# Side-chain swaps in a minibinder against a DUF11 domain-containing protein

The target was a DUF11 domain-containing protein from Flavobacterium.

Target sequence: MITGVSFAQSGSCNATLIVENNGNVRSTPVDGTYYSLILTNNGASTDTFLLSAKNSNSSCANTDGSPTGTNVSLTTNFINSEKSPISEMTLSPGQSVNFYLHITVPTGTPADKWSCNRIMATSKNCTNYSTDTVLHTYVINPVND

Starting binder sequence: QNGKGWIVKERRYVPVKDKEGNLYIREQIYFENKETGEEKWVSSPPLMNISNMSFESLMEYLSGVSEEQKKKFLEELLKLL

Backbone model:
Amino acid sequence: MITGVSFAQSGSCNATLIVENNGNVRSTPVDGTYYSLILTNNGASTDTFLLSAKNSNSSCANTDGSPTGTNVSLTTNFINSEKSPISEMTLSPGQSVNFYLHITVPTGTPADKWSCNRIMATSKNCTNYSTDTVLHTYVINPVND
Amino acid sequence: QNGKGWIVKERRYVPVKDKEGNLYIREQIYFENKETGEEKWVSSPPLMNISNMSFESLMEYLSGVSEEQKKKFLEELLKLL
Repeated sequence: MITGVSFAQSGSCNATLIVENNGNVRSTPVDGTYYSLILTNNGASTDTFLLSAKNSNSSCANTDGSPTGTNVSLTTNFINSEKSPISEMTLSPGQSVNFYLHITVPTGTPADKWSCNRIMATSKNCTNYSTDTVLHTYVINPVND
Repeated sequence: QNGKGWIVKERRYVPVKDKEGNLYIREQIYFENKETGEEKWVSSPPLMNISNMSFESLMEYLSGVSEEQKKKFLEELLKLL
């Protein structure tokens, strides 16, 4: 029953954040793309989760092993299924909610570069509890041959 | 910046093998240029190494595409083995 020593007060909360269909790695044209996300409250109490996205280019390797020194930062916006911006969600025990991260490519961003983002859902009920997933996005360029 | 006027019409996955025999997945995107009418497929670089991915994990990754596209992906993958 004791799974280890933890000094954080997050052990009673349980949530899962995933990308639908394991779609964590994809490409985007300069006009952007969407990641379909699913947050599940596996805990016993209704909880509100604050959503955030963080550029993690310096801390996560590109999936193809290429150097991260030329990675780019992309713009992120969370939206619900009605395309309205959201910054948090309240979930009942056992509830799963599908929502999206809209990735947009800032004007002037070079194509043919990777970006890495850490997506987090942070519990309001449990101090220092969050669940996360990592996204790798490649900015693709149509070329004339 | 070099993507101005291009819109995405379709996305698909294709398997590829590198010189060392490692298997990867690529995304191919069908673009249309709204200003010129040009259309073409463009491939991403290898996105993800699938050489050691379980069949279950691979099929879950592909669950976002049609059964026909899954079948085509798997047929191409088998040709690389």

None of these binders was made or assayed, and all structures and binding effects were computed.

## The binder's strands and target P29, I140 and P142

The first design was F31Y+S57R+Y61H. In the starting binder, F31 lay against target P29, I140 and P142, S57 grazed target N22, and Y61 rested on target N22 and G23 while hydrogen bonding to the V25 backbone. Per the model, these swaps probably lowered affinity. Y31 no longer reached target I140, and H61 traded the tyrosine's contacts for a bond to the target N21 backbone. Either loss of packing could have been responsible, and the starting binder remained the working design.

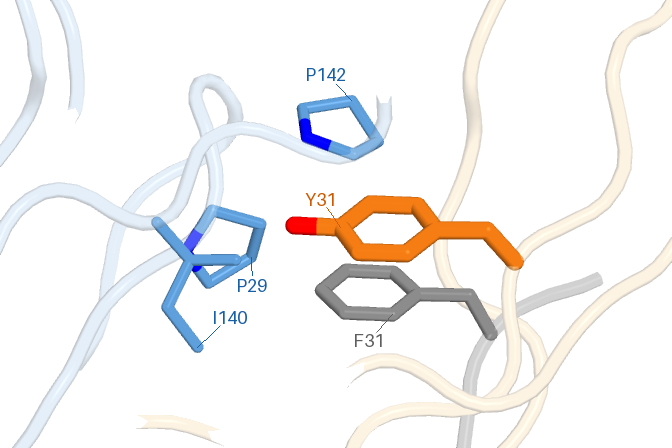
F31Y beside target P29, I140 and P142, with the old side chain in gray, the new one in orange and target residues in blue. Only one of the repeated predictions is pictured each time, with dashes for its possible hydrogen bonds; only those that persist from model to model count as bonds in the text.

In N2H+V8I+F31D, the original N2 had brushed target N141, V8 had leaned on target P29, and F31 had covered target P29, I140 and P142. This variant was predicted to lose much of its affinity. It could not be placed reliably on the target. A carboxylate facing a nonpolar patch was a plausible cause, although F31D was not tried alone.

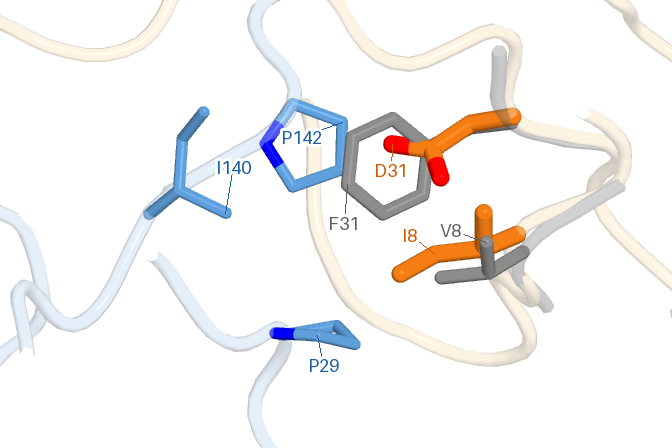
V8I and F31D with target P29, I140 and P142, the variant superimposed on the earlier design's pose.

V42T+P45F+S63Q changed a strand valine touching target I140 and P142, a loop proline set against target W114 and Y138, and a helix serine bonded to target N21. The binder bearing these swaps was modelled to engage far less tightly than the working design. No dependable binding arrangement emerged. Threonine may have been too polar for its neighbors, or phenylalanine too large for the proline's place.

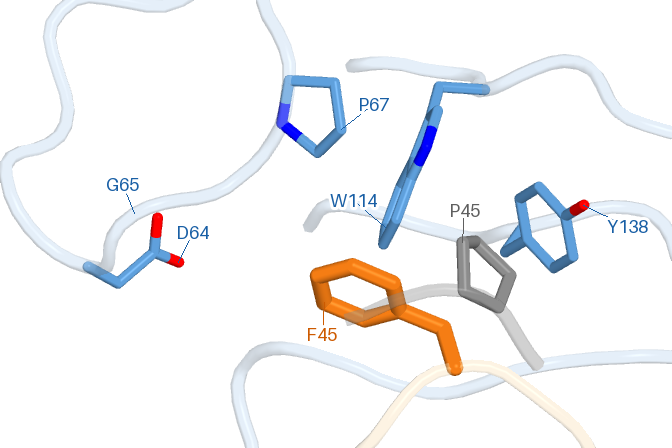
P45F among target D64, G65, P67, W114 and Y138.

R11K+I29V+F31E altered three strand residues. Binder R11 had hydrogen bonded to target T33 and the S27 backbone, while I29 and F31 had shared target I140, with F31 also reaching P29 and P142. With these swaps, the binder was expected to bind much less tightly. Its position on the target was unresolved. An acid at position 31 was again a suspect, though the shorter side chains at 11 and 29 could also have mattered.

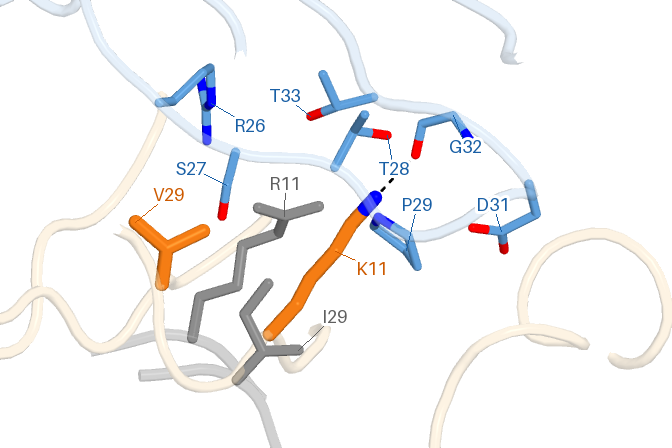
R11K and I29V near target R26, S27, P29 and T33.

V8A shortened the first-strand valine that leaned on target P29. The model indicated that this swap strengthened the interface. A8 still met P29, binder R11 gained a hydrogen bond to target S27, and binder L47 lost contact with target V25. A smaller side chain may have let the strand settle more comfortably beside the rigid proline ring. The V8A binder became the working design.

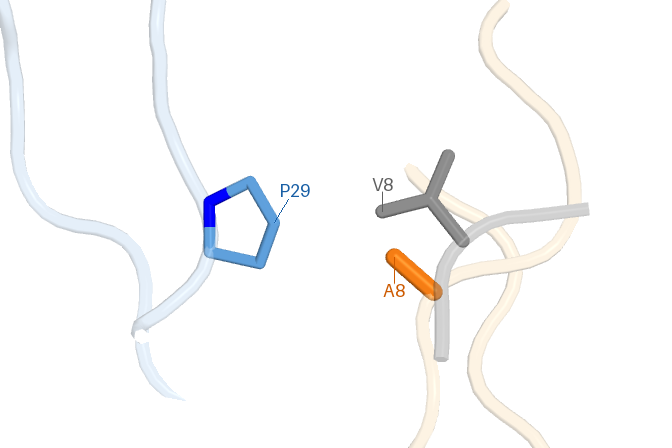
V8A next to target P29.

## The helix at target N21 and the first strand

S63G removed the helix hydroxyl that bonded to target N21. Per the model, it probably did not alter affinity appreciably. G63 only skimmed N21, and binder Y61 lost its backbone bond to that residue and its contact with target G23. Meanwhile, binder I29, P45 and L47 gained packing against target I140, W114 and V25, respectively. The gains may have offset the losses, and the swap was not retained.

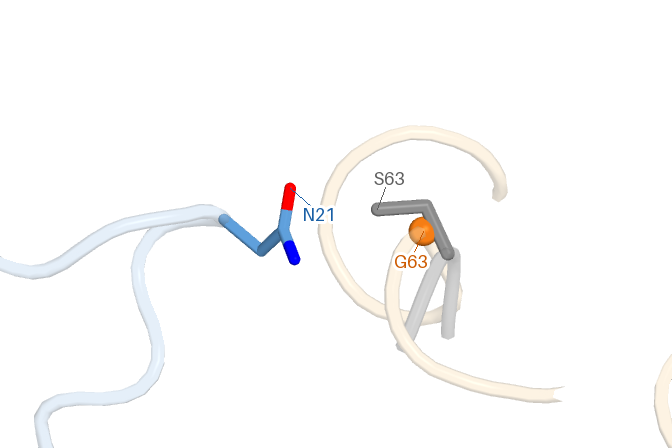
S63G next to target N21.

In R11Y+S44T+Y61L, the original R11 had bonded to target S27, S44 had grazed target I140, and Y61 had rested on target N22 and G23 while bonding to the N21 and V25 backbones. The variant showed a large predicted loss of affinity and was dropped. T44 reached target Y138, but Y11 and L61 made only glancing contacts. The missing hydrogen bonds at these positions probably outweighed the new packing.

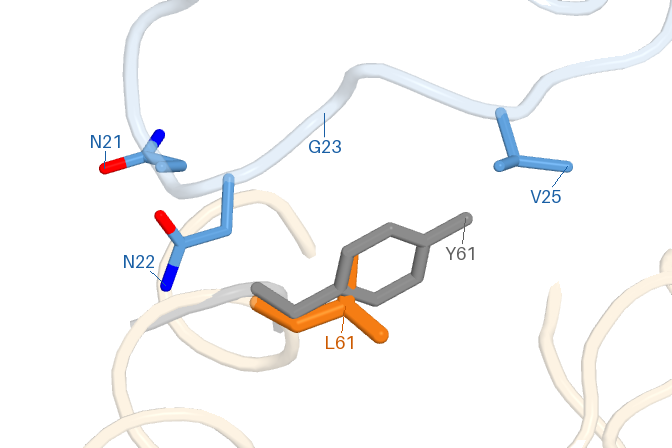
Y61L with target N21, N22, G23 and V25.

W6K+I7L+R11Y lay entirely in the first strand, where W6 had covered target P142, I7 had brushed target D31 and R11 had bonded to target S27. The binder bearing them was computed to engage far less tightly than the working design. It shifted on the target: K6 found no stable partner, L7 met target Y34, and Y11 lay against target R26 with bonds to T33 and the S27 backbone. Binder A8 and F31 came off target P29 and P142, respectively, suggesting that the new contacts could not replace packing on the prolines.

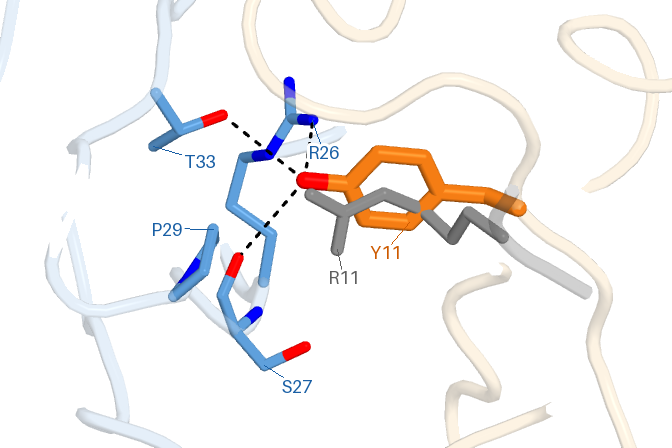
R11Y with target R26, S27, P29 and T33.

## The binder's loops and the contacts around them

G3F+S44N+E60Y replaced loop residues G3 and S44, which lightly touched target V143 and I140, respectively, and helix residue E60, which lay on target N21 and bonded to N22. With these swaps, much weaker binding was expected. The complex was too uncertain for contacts to be read, so the cause remained open among the two bulky rings and the new amide.

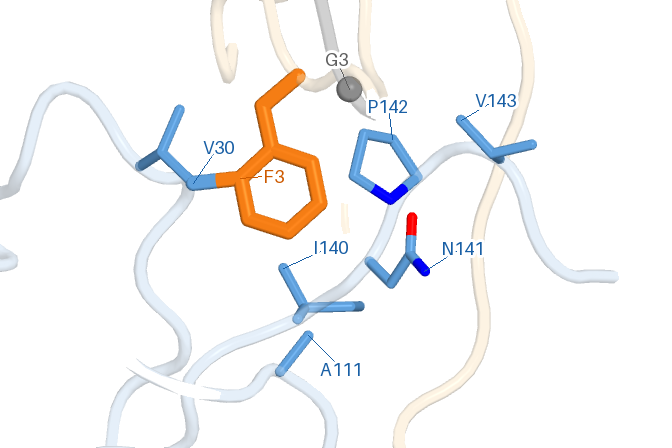
G3F near target V30, A111, N141 and V143.

N2K put a positive charge in the N-terminal loop, where the asparagine had skimmed target V143. The model indicated that the interface stayed about as strong. K2 had no lasting contact. Binder L47 regained target V25, while Y61 lost its hold on target N21 and G23. Position 2 seemed to contribute little, and the working design still carried only V8A.

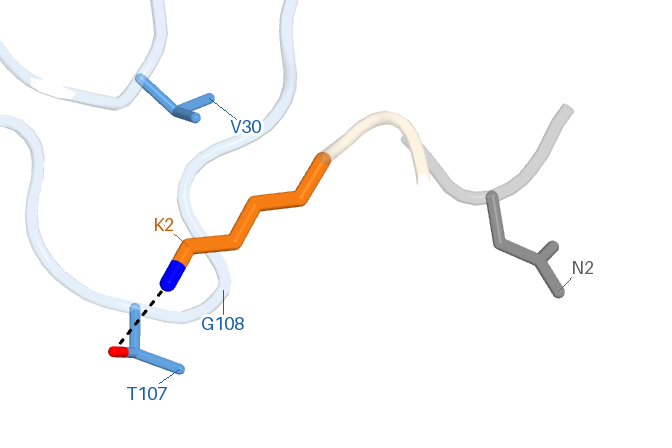
N2K with target V30, T107 and G108, the old binder superimposed on the new pose.

In K40E+P45H+Y61F, the original K40 had lain along target P142 and bonded to its backbone, P45 had met target Y138, and Y61 had engaged target N21 through G23 and the V25 backbone. Per the model, the combination probably lowered affinity sharply. No trustworthy pose was found. Glutamate cannot donate a hydrogen bond as lysine does, and phenylalanine lacks the tyrosine hydroxyl, so either might have broken a bond to the target backbone. Losing the proline might also have loosened the loop.

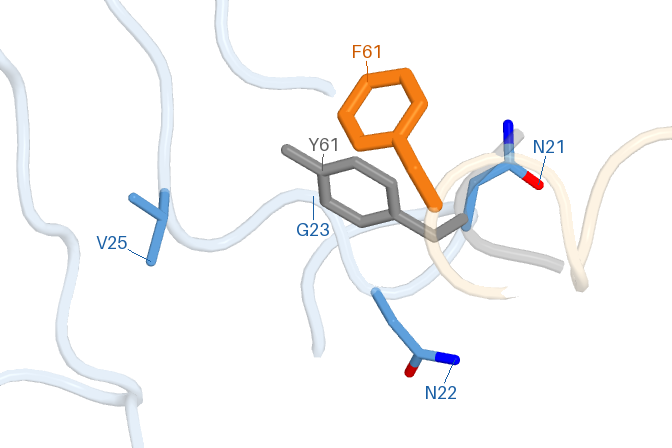
Y61F with target N21, N22, G23 and V25.

## The target prolines and asparagines

W6S+A8K+S57T changed binder W6 on target P142, A8 on target P29, and S57 at the fringe of target N22. This variant was predicted to lose affinity. The binder moved, leaving K8 and T57 without stable partners and S6 just within reach of target Y34, while binder I7 settled against target Y34, K83 and Y100. As with W6K, a shift accompanied removal of the tryptophan, which hinted at an anchoring role, though the long lysine at position 8 could also have displaced the strand.

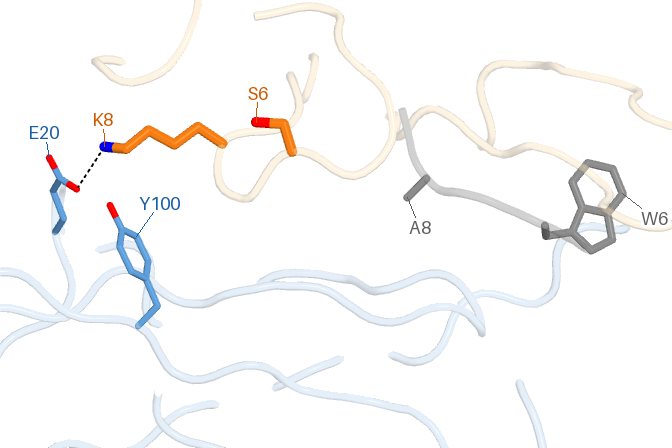
W6S and A8K with target E20 and Y100, the old binder superimposed on the new pose.

A8N exchanged the methyl group facing target P29 for an amide-bearing side chain. The resulting binder was modelled to engage less tightly than the working design. N8 still touched P29, and binder N2 gained a bond to the target V30 backbone and contact with P142, so the contacts alone did not explain the decline. A larger, polar group probably suited the nonpolar ring less well, and alanine was kept.

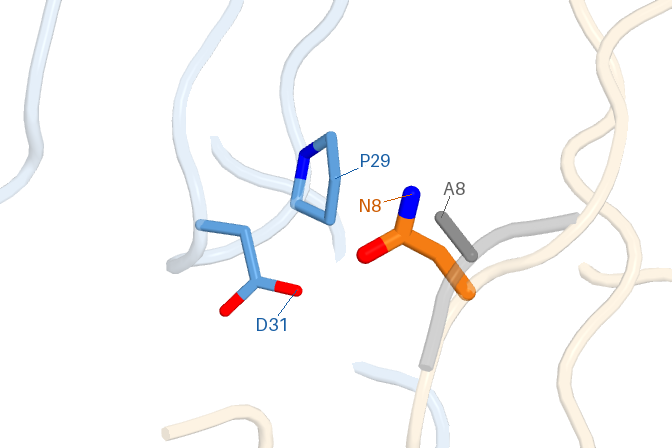
A8N beside target P29 and D31.

In K4R+E60I+S63G, the original K4 had no regular partner, E60 had lain on target N21 and bonded to N22, and S63 had bonded to target N21. With these swaps, the binder was expected to bind more tightly. I60 rested against N21 and formed a backbone hydrogen bond with it, G63 grazed it, and R4 stayed free. Binder P45 and L47 picked up target W114 and V25, although R11 and Y61 each gave up some contact. Because S63G alone had been neutral and R4 had no partner, a better fit of isoleucine against N21 was a reasonable but unisolated explanation. All three swaps joined V8A in the working design.

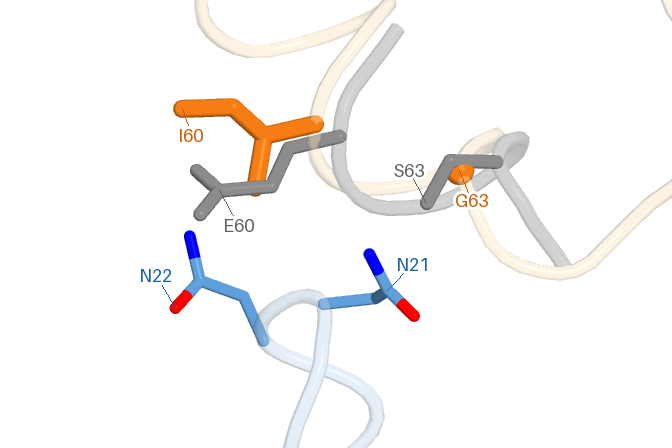
E60I and S63G beside target N21 and N22.

## The N-terminal loop and the main binding face

G3R+G5E+N52K placed charges at three loop positions, of which only G3 had reached the target, faintly, at V143. The model indicated that the swaps strengthened the interface. R3 lay across target V30, A111 and V143 and hydrogen bonded to the T109 backbone, whereas E5 and K52 made no persistent contact. Binder I60 and Y61 also gained packing on target N22 and G23, respectively. Arginine's long aliphatic stem and polar tip plausibly suited this nonpolar patch edged by backbone, though its effect was not separated from the others. All three swaps were carried forward.

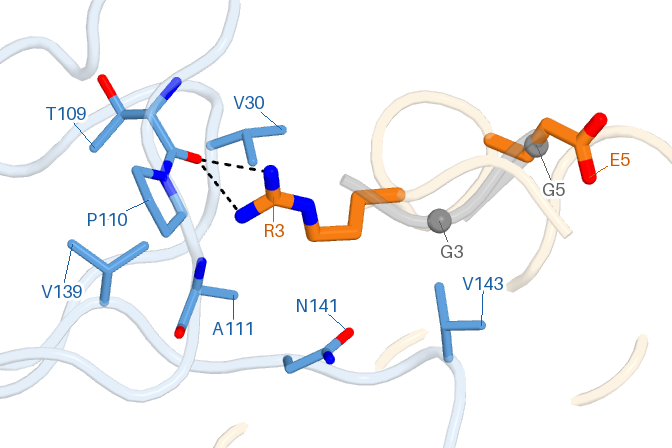
G3R and G5E with target V30, T109, A111 and V143.

N2G+R4K+R11K changed N2, which skimmed target V143, R4, which now rested on target V30, and R11, which lay along target R26 and bonded to T33 and the S27 backbone. Per the model, these swaps probably lowered affinity greatly. G2 and K4 held no stable contacts, and K11 remained near the positive charge of target R26 without the packing or hydrogen bonds. Lysine may have kept the repulsion while losing the compensation that arginine's guanidinium group supplied.

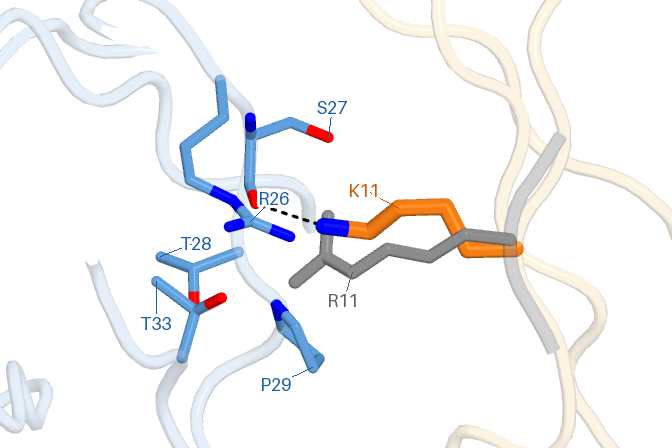
R11K with target R26, S27, T28, P29 and T33.

In Q1V+I29V+F31W, the original Q1 had brushed target V143, I29 had pressed on target I140, and F31 had spanned target P29, I140 and P142. The variant suffered a large predicted loss of affinity. W31 kept the phenylalanine's partners, but V29 left I140 and only grazed target S27, and V1 was unengaged. Binder W6 gained target V143 as R3 lost it, and the backbone bonds linking binder R11 to target S27 and binder I60 to target N21 disappeared. The larger ring, the shorter valine or both may have disturbed the seating of the binder.

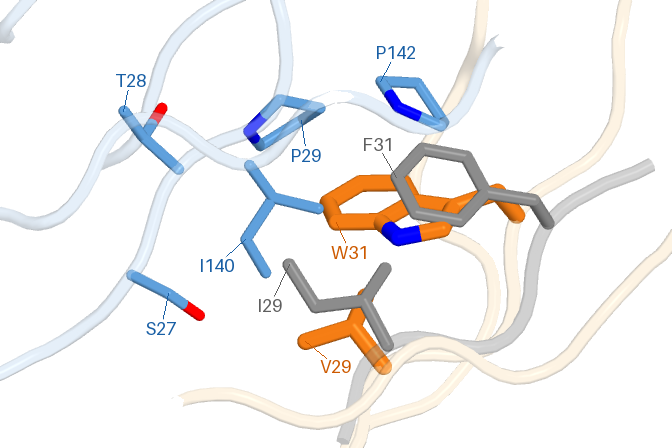
F31W and I29V with target S27, T28, P29, I140 and P142.

S44P+P46Q+Y61S altered S44, lightly touching target S27 and I140, P46, at the edge of target T63, D64 and W114, and Y61, resting on target N22 and G23 and bonded to the V25 backbone. With these swaps, the binder was expected to bind far less tightly, and the working design was unchanged. No reliable placement was obtained. Serine was probably too short to stand in for tyrosine, and moving the proline may also have reshaped the loop.

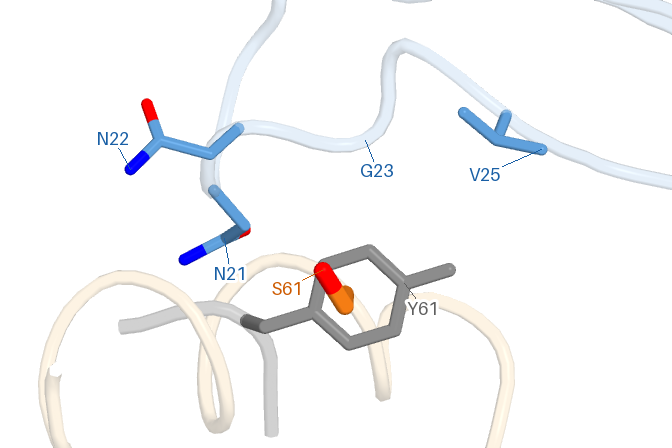
Y61S with target N21, N22, G23 and V25, the variant superimposed on the earlier design's pose.

## The interface as a whole

The best design was G3R+K4R+G5E+V8A+N52K+E60I+S63G. It was predicted to bind far better than the starting binder, and its interface was modelled with confidence.

Final binder sequence: QNRREWIAKERRYVPVKDKEGNLYIREQIYFENKETGEEKWVSSPPLMNISKMSFESLMIYLGGVSEEQKKKFLEELLKLL

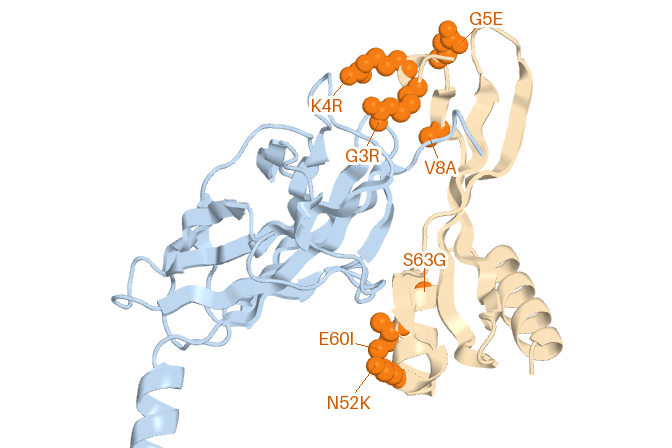
The whole final complex, with the target in pale blue, the binder in pale orange and side chains that differ from the start as orange spheres.

The predictions favored a binder that covered target P29, I140 and P142 with nonpolar side chains: W6, I29, F31, V42 and a small alanine at position 8, with K40 bonding to the target P142 backbone. Binder P45 and L47 extended this packing to target W114, Y138 and V25. Arginine was favored at position 11, where it joined binder E27 in hydrogen bonding to target S27, and at position 3, where it reached target V30, T109, A111 and V143. On the helix, the best design set isoleucine at 60 and tyrosine at 61 against target N21 through G23, and needed no hydroxyl at 63.

The predictions disfavored designs with an acid or a different ring at binder position 31, lysine or tyrosine at 11, valine at 29, a larger polar residue at 8, or a replacement for W6, P45 or Y61. Of these liabilities, only asparagine at position 8 was isolated by a single swap, and the rest were inferred from combinations.